# Refining a minibinder against an anti-sigma regulatory factor

The target is an anti-sigma regulatory factor (Ser/Thr protein kinase) from Virgisporangium.

Target sequence: MAVRPVDEAILLRFEFDRDAITAVRHDIAGLATAAGLAGLRLEGFVLAVNEIMTNAVRHGGGRGLLLLMRTAAGLRCVISDKGSGEPARFDGRALPPTDATGGRGLWLARHLCDSFDVETGGDGTRVQLTMAI

Starting binder: MSRREREEEIRRLAKQLKDLVKSSGVSSDDIRRLALVLRVQARRLGDNDEDYDEIEEIVKELIKEVRKHLKPDDEIAKELLKILERLEALASER

Folding the sequences together gives this model.
Amino acid sequence: MAVRPVDEAILLRFEFDRDAITAVRHDIAGLATAAGLAGLRLEGFVLAVNEIMTNAVRHGGGRGLLLLMRTAAGLRCVISDKGSGEPARFDGRALPPTDATGGRGLWLARHLCDSFDVETGGDGTRVQLTMAI
Amino acid sequence: MSRREREEEIRRLAKQLKDLVKSSGVSSDDIRRLALVLRVQARRLGDNDEDYDEIEEIVKELIKEVRKHLKPDDEIAKELLKILERLEALASER
Repeated sequence: MAVRPVDEAILLRFEFDRDAITAVRHDIAGLATAAGLAGLRLEGFVLAVNEIMTNAVRHGGGRGLLLLMRTAAGLRCVISDKGSGEPARFDGRALPPTDATGGRGLWLARHLCDSFDVETGGDGTRVQLTMAI
Repeated sequence: MSRREREEEIRRLAKQLKDLVKSSGVSSDDIRRLALVLRVQARRLGDNDEDYDEIEEIVKELIKEVRKHLKPDDEIAKELLKILERLEALASER
């Protein structure tokens, strides 16, 4: 199914670059708080989103598109870029020793969010994060 | 993720953090991020059973390793201890 479910509401849609990351992170924190995410789960989600946005800037061509949605199960955040399309390699069990290819951000997001998915193709990278609420 | 799998992940993360503390040149950002991941995974384990004692013991061992291998004035040691003491407090609240 490629069609957006009728239960999803878009909370934020933003094309970001390096200069916008801090402002977008604050918006994400406020919207996630309003949706009911709190405490350690909020802290982890905000860090994960920040790391994936940073990956898009550093490794994905300097810009990205962020979509934050309220779903029946909680929150879904999709961050995409149009970079090289080569995925960061990471062992899901260990923090990569450097962040030369963006693997540390992916590793952090995988461990900080309730679910994590990454797709890389010829047209860039797409990361999806979810938090149950 | 099963409870056994989450316990194994917590032990693995704790080992990585111990190894980072023992090595020279590690950044405080890496330690802080690993500590956050450990807090998140430990909280998930603790929300659903009585394994808080094990989490507390893991945190106590990490505090001991930090004090053993890093100088008290080290900015990395100060930040790591702050994070670990907060995590220990969360484990004790249950």

Every structure and every effect on binding described here comes from a computer model's assessment of the interface, and none is measured.

## Step 1: Positions 34 and 40

The binder receives histidine in place of Leu34 and glutamine in place of Val40, both on its second helix. Leu34 rests against the target's Leu95 and Trp107, and Val40 against the target's Leu40 and Leu112.

The variant is a poorer predicted binder, and the starting design remains the current lead. The model cannot place the variant reliably. Both replacements bring polar groups to a hydrophobic surface, where they probably lose water without finding hydrogen-bond partners.

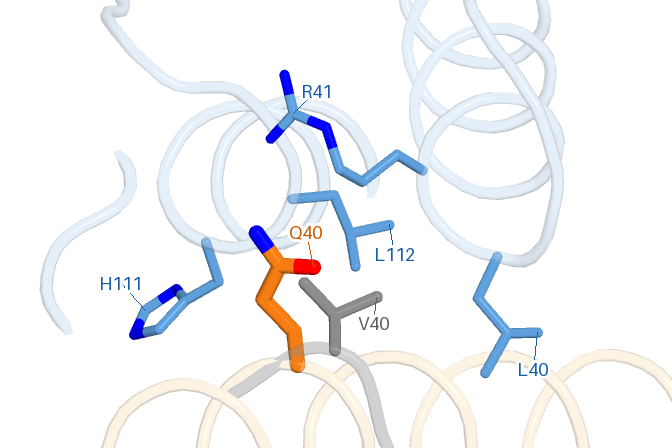
Glutamine in place of binder Val40, with the old side chain gray, the new one orange, and target Leu40, Arg41, His111 and Leu112 blue. In every panel, a dashed line is a polar contact in that particular model; the discussion ignores those that don't recur across predictions.

## Step 2: Positions 37 and 48

Alanine goes in place of binder Val37, which nestles among the target's Trp107, His111 and Leu112. Serine goes in place of Asn48, a loop residue with no lasting target contact.

This pair comes out behind in the prediction and is dropped. No dependable binding geometry emerges. Position 37 is the likelier cause, since trimming valine to alanine would leave a gap in the hydrophobic packing.

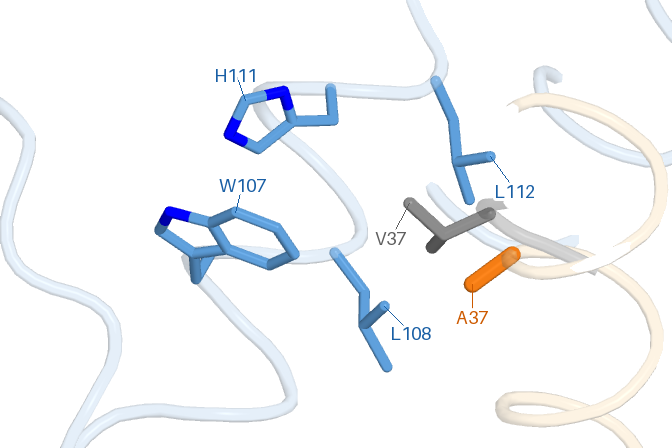
Alanine in place of binder Val37, with target Trp107, Leu108, His111 and Leu112.

## Step 3: Positions 33 and 44

The second helix takes asparagine in place of Arg33 and lysine in place of Arg44. Arg33 forms a salt bridge with target Glu51 and touches Leu108. Arg44 pairs with target Asp114 and hydrogen-bonds to the backbone of Cys113, but also lies near the like charge of target Arg41.

The variant is predicted to bind more tightly and becomes the current lead. Asn33 fits against target Leu47 and Leu108, while Lys44 only grazes Cys113 and Asp114. A more compact residue at 33, or less repulsion from Arg41, may outweigh the lost salt bridges, but the two effects cannot be separated.

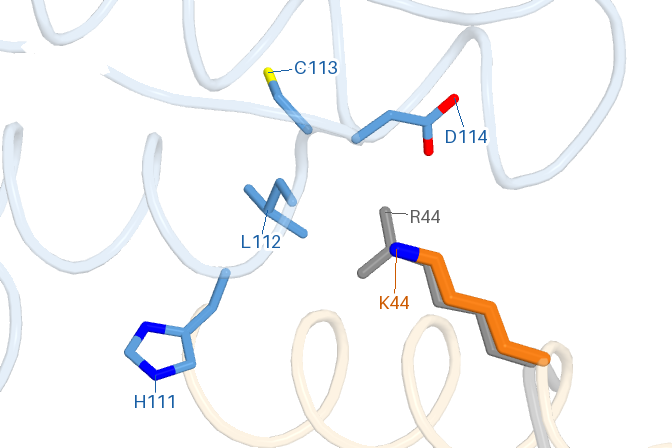
Lysine in place of binder Arg44, with target His111, Leu112, Cys113 and Asp114.

## Step 4: Positions 13 and 30

This step puts tyrosine in place of Leu13, on the binder's first helix, and glutamate in place of Asp30, on its second. In the current lead, Leu13 touches target Trp107 and His111, and Asp30 lies against target Arg104 in a salt bridge.

The change is computed to be unfavorable and is discarded. The binder's placement becomes uncertain. Tyrosine may crowd the target's rings, or glutamate's extra length may misalign the charge pair.

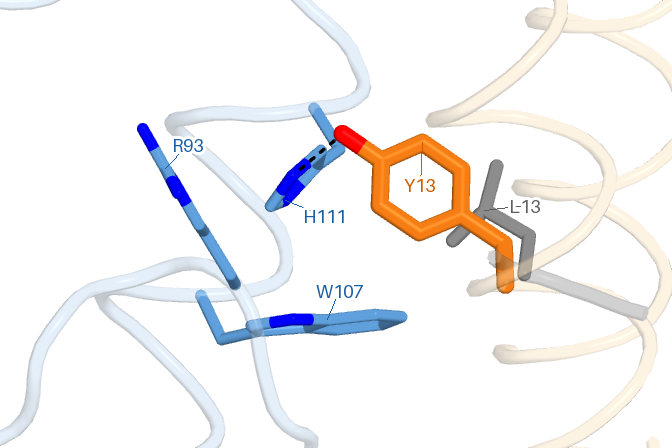
Tyrosine in place of binder Leu13, with target Arg93, Trp107 and His111.

## Step 5: Positions 16 and 37

The replacements are lysine in place of binder Gln16, which touches target Leu95, and glutamine in place of binder Val37, which meets target Trp107, His111 and Leu112.

Predicted binding is much weaker, so the current lead stands. The model finds no convincing complex. Together with step 2, this suggests that position 37 needs a nonpolar side chain of about valine's size, although Lys16 may share the blame.

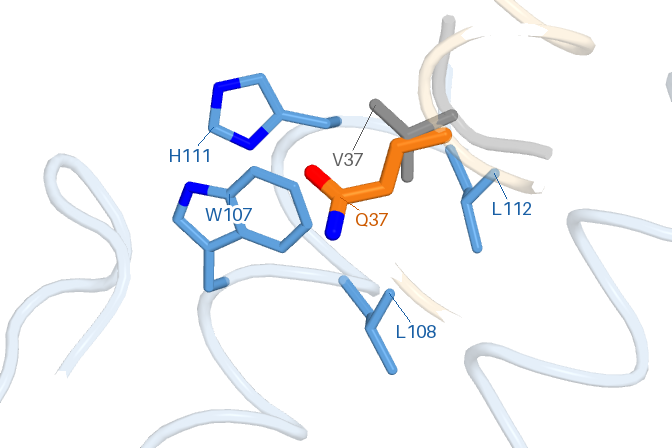
Glutamine in place of binder Val37, with the variant laid onto the earlier design's pose beside target Trp107, Leu108, His111 and Leu112.

## Step 6: Positions 40 and 61

The binder takes phenylalanine in place of Val40, which contacts target Leu40 and Leu112, and tyrosine in place of Glu61, a third-helix residue with no steady hold on the target.

The result is a far better predicted binder and becomes the current lead. Phe40 keeps both leucine contacts. Tyr61 lies against Leu95 and Thr98 in a target loop and hydrogen-bonds to the backbone of Pro96 and Thr98.

The binder also shifts. Its Lys18 gains a salt bridge to target Glu43, and its Glu54 a hydrogen bond to target His111. Binder Gln41 now leans on His111 instead of bonding to its backbone, while binder Glu9 loses its bond to His111 and Leu13 leaves target Trp107. A larger hydrophobic surface at 40 and a new grip on the loop plausibly both contribute.

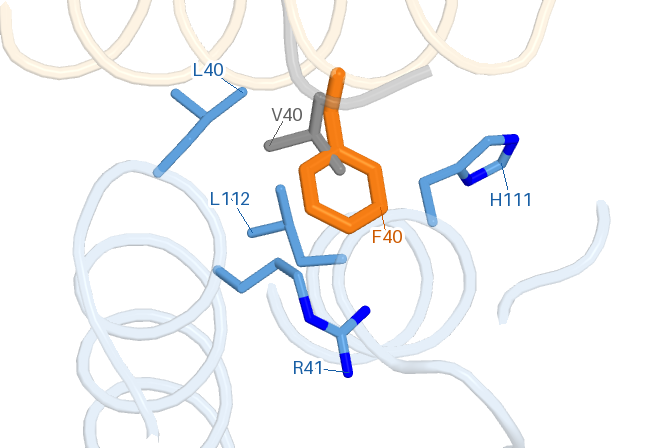
Phenylalanine in place of binder Val40, with target Leu40, Arg41, His111 and Leu112.

## Step 7: Positions 31, 65 and 93

Valine goes in place of binder Ile31, leucine in place of Glu65, and alanine in place of Glu93. Of the old residues, only Glu65, on the third helix, consistently touches the target, at Thr98.

The variant comes out ahead in the prediction, and all three replacements pass into the current lead. Leu65 keeps the Thr98 contact, Val31 and Ala93 stay clear of the target, and binder Glu54 stops packing against target His111. Leucine may suit threonine's methyl group better than a charged side chain does, but the contacts alone do not explain the gain.

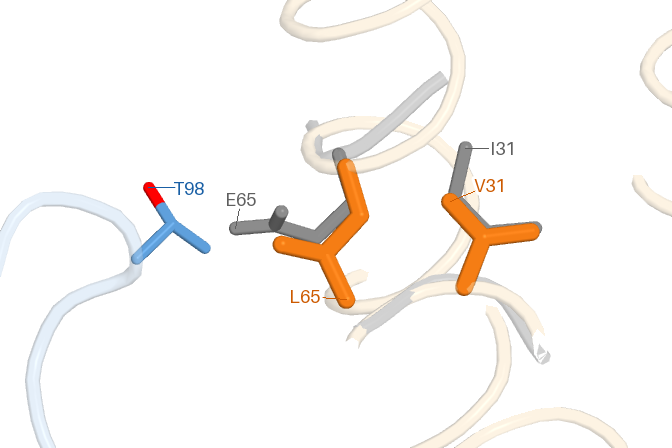
Leucine in place of binder Glu65 and valine in place of Ile31, with target Thr98.

## Step 8: Positions 24, 36 and 68

The binder receives arginine in place of Ser24, phenylalanine in place of Leu36, and glutamate in place of Lys68. Ser24 has no regular target partner, Leu36 touches target Leu40, Glu43 and Leu112, and Lys68 hydrogen-bonds to the backbone of target Thr98.

Predicted binding is about unchanged, and the current lead is kept. Phe36 additionally reaches target Gly44 and Leu47, Glu68 also bonds to Thr98, and Arg24 finds no partner. Binder Val37 trades target His111 for Leu108. There appears to be room for a ring at 36, though extra contact need not bring a net gain.

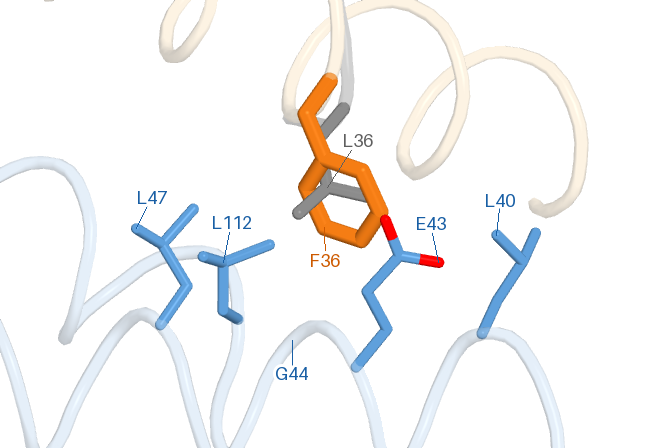
Phenylalanine in place of binder Leu36, with target Leu40, Glu43, Gly44, Leu47 and Leu112.

## Step 9: Positions 37, 39 and 60

This step combines alanine in place of binder Val37, leucine in place of Arg39, and arginine in place of Lys60. Val37 sits among target Trp107, His111 and Leu112, Arg39 lies along target Leu40, and Lys60 makes no persistent contact.

The combination falls far behind in the prediction and is set aside. Its position on the target is unresolved. The recurrence of Ala37 from step 2 again suggests a packing gap, though Leu39 may add to the loss.

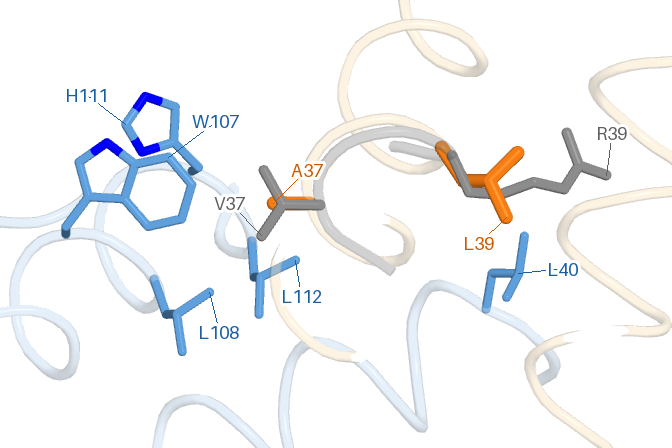
Alanine in place of binder Val37 and leucine in place of Arg39, with target Leu40, Trp107, Leu108, His111 and Leu112.

## Step 10: Positions 34, 36 and 61

Histidine goes in place of binder Leu34, and phenylalanine in place of both Leu36 and Tyr61. Leu34 touches target Trp107, and Leu36 touches target Leu40, Glu43 and Leu112. In the current lead, Tyr61 rests on target Leu95, Thr98 and Arg104, with hydrogen bonds to Arg104 and the Pro96 backbone.

The variant is predicted to bind much more weakly and is not kept. No trustworthy arrangement is found. Since Phe36 is tolerated in step 8, suspicion falls on the polar histidine beside Trp107 and on the loss of tyrosine's hydrogen-bonding hydroxyl.

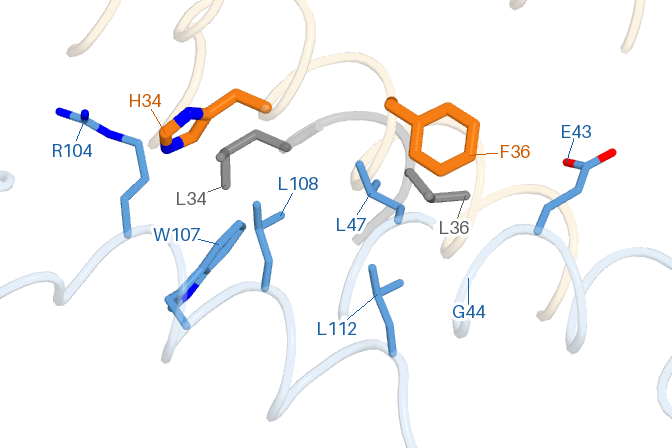
Phenylalanine in place of binder Leu36 and histidine in place of Leu34, with target Glu43, Gly44, Leu47, Arg104, Trp107, Leu108 and Leu112.

## Step 11: Positions 18 and 68

The binder takes tyrosine in place of both Lys18, the salt-bridge partner of target Glu43, and Lys68, which bonds to the backbone of target Thr98.

This is computed to be strongly unfavorable, leaving the current lead in place. Neither tyrosine engages the target steadily. Binder Tyr61 loses its bond to target Pro96, and both it and binder Lys64 come away from Thr98. Flexible, charged side chains seem to secure these edges better than rings do.

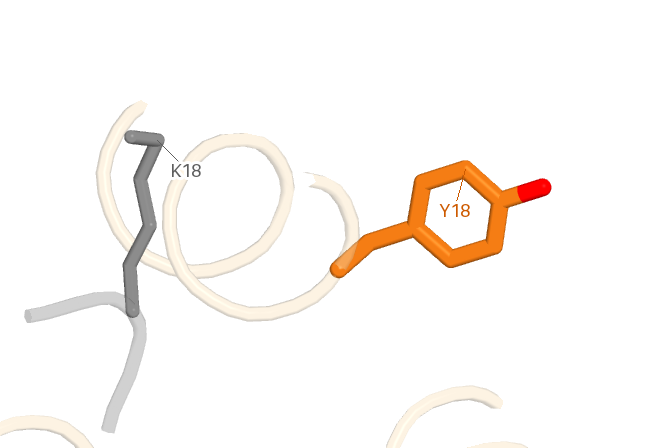
Tyrosine in place of binder Lys18, with the old binder laid onto the new pose and no target residue near enough to draw.

## Step 12: Positions 39 and 40

The replacements are leucine in place of binder Arg39, which touches target Leu40, and threonine in place of binder Phe40, which now spans target Leu40, Arg41, Gly44 and Leu112.

The variant is a much poorer predicted binder and is dropped. Leu39 still meets target Leu40, but Thr40 only brushes His111 and Leu112. The binder moves, bringing its Leu13 and Gln16 back to target Trp107 and Leu95. Its Lys18 and Leu36 lose target Glu43, and its Arg43 loses target Leu40. Small, polar threonine probably cannot cover the patch that phenylalanine occupies.

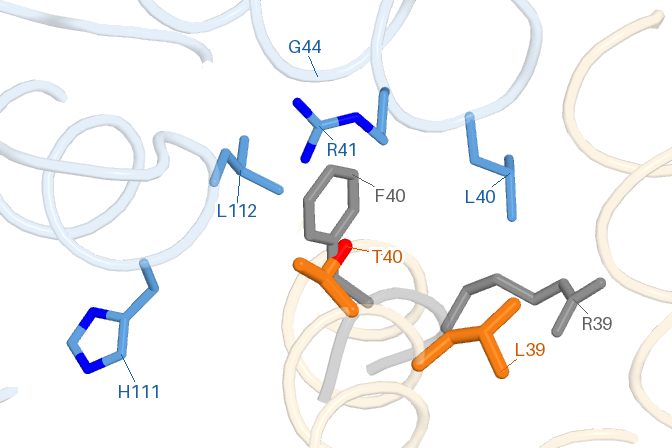
Threonine in place of binder Phe40 and leucine in place of Arg39, with target Leu40, Arg41, Gly44, His111 and Leu112.

## Step 13: Positions 33 and 41

Leucine goes in place of binder Asn33, which adjoins target Leu47 and Leu108, and arginine in place of binder Gln41, which leans on target His111.

The pair comes out far behind in the prediction and is discarded. The model settles on no clear complex. Leucine would seem to suit its nonpolar neighbors, so the long, charged arginine may be responsible, but the earlier contacts do not decide the matter.

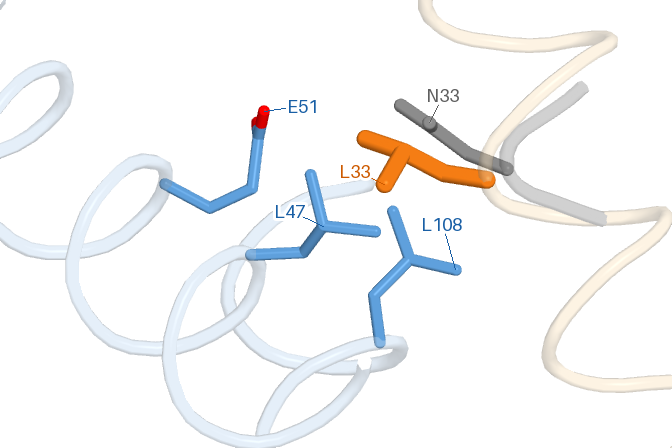
Leucine in place of binder Asn33, with target Leu47, Glu51 and Leu108.

## Step 14: Positions 36 and 61

The binder receives isoleucine in place of Leu36, which contacts target Leu40, Glu43 and Leu112, and aspartate in place of Tyr61, which holds the target's loop and Arg104.

Much weaker binding is predicted, and the current lead stays. The docking is again uncertain. Aspartate lacks the reach and flat surface of tyrosine, and isoleucine, branched close to the backbone, may fit the helix less well than leucine.

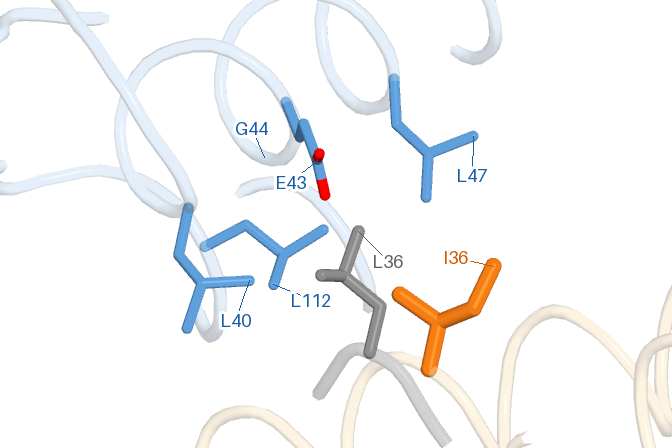
Isoleucine in place of binder Leu36, with target Leu40, Glu43, Gly44, Leu47 and Leu112.

## Step 15: Positions 34, 51 and 68

This step puts threonine in place of binder Leu34, arginine in place of Asp51, and glutamate in place of Lys68. Leu34 touches target Trp107, Asp51 has no stable target contact, and Lys68 bonds to the target's Thr98 backbone.

The set is computed to be highly unfavorable and is not adopted. It yields no reliable placement. Glu68 is tolerated in step 8, so a polar residue beside Trp107 is the likelier cause, although the charge reversal at 51 could also matter.

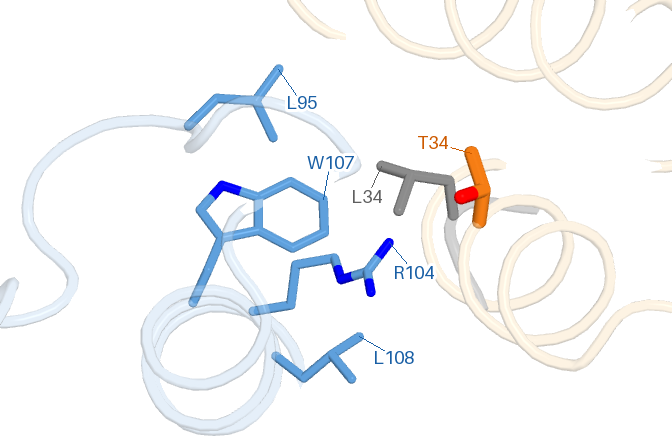
Threonine in place of binder Leu34, with target Leu95, Arg104, Trp107 and Leu108.

## Step 16: Positions 39 and 65

Phenylalanine goes in place of binder Arg39, beside target Leu40, and glutamine in place of binder Leu65, beside target Thr98.

The variant is a far poorer predicted binder and is set aside. Phe39 keeps the Leu40 contact, but Gln65 scarcely reaches Thr98. Binder Leu36 and Arg43 lose target Leu40, and the salt bridge from binder Lys18 to target Glu43 disappears. The ring may displace its neighbors while glutamine loosens the hold on the loop.

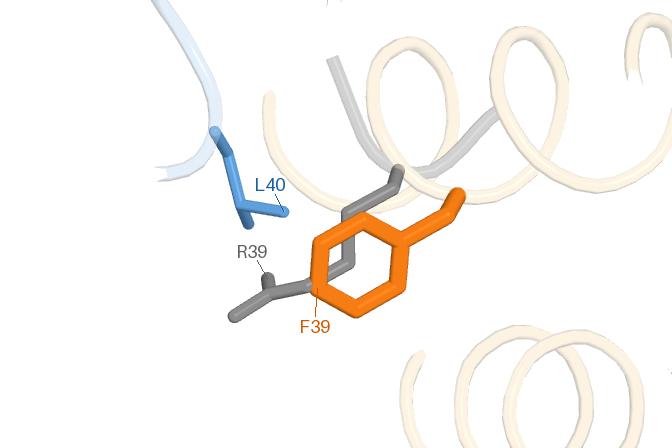
Phenylalanine in place of binder Arg39, with target Leu40.

## What the target wants from a binder

The best design is that of step 7, a far better predicted binder than the start, with a confidently modelled interface. It carries Val31, Asn33, Phe40, Lys44, Tyr61, Leu65 and Ala93.

Final binder: MSRREREEEIRRLAKQLKDLVKSSGVSSDDVRNLALVLRFQARKLGDNDEDYDEIEEIVKYLIKLVRKHLKPDDEIAKELLKILERLEALASAR

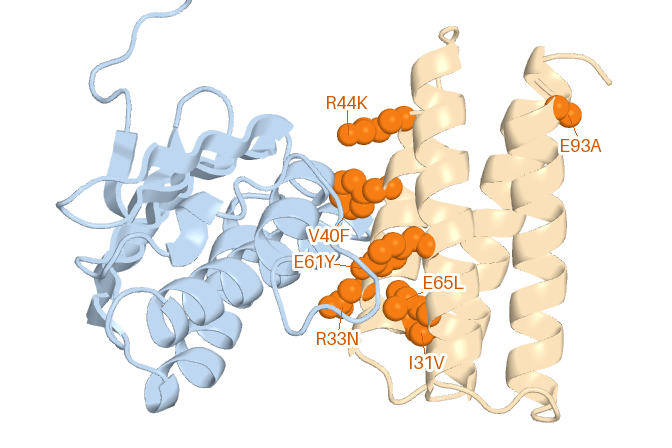
The whole final complex, with the target pale blue, the binder pale orange, and side chains that differ from the start as orange spheres.

Because replacements always come in groups, the preferences at single positions are inferences. The predictions favor a nonpolar face on the binder's second helix: leucine at 34 and valine at 37 against target Trp107, and leucine or phenylalanine at 36 and a large aromatic at 40 against target Leu40 and Leu112. On the third helix, they favor tyrosine at 61, offering both a ring and a hydroxyl to the target's loop and Arg104, with leucine at 65 beside target Thr98.

Around this core, the predictions favor keeping binder Lys18 and Asp30 paired with target Glu43 and Arg104, Gln41 and Glu54 at target His111, a compact Asn33, and a flexible hydrogen-bonding residue at 68. They weigh against polar residues at binder positions 34, 37 and 40, shrinking Val37, removing Tyr61, putting tyrosines at 18 and 68, and exchanging Arg39 for a hydrophobic side chain.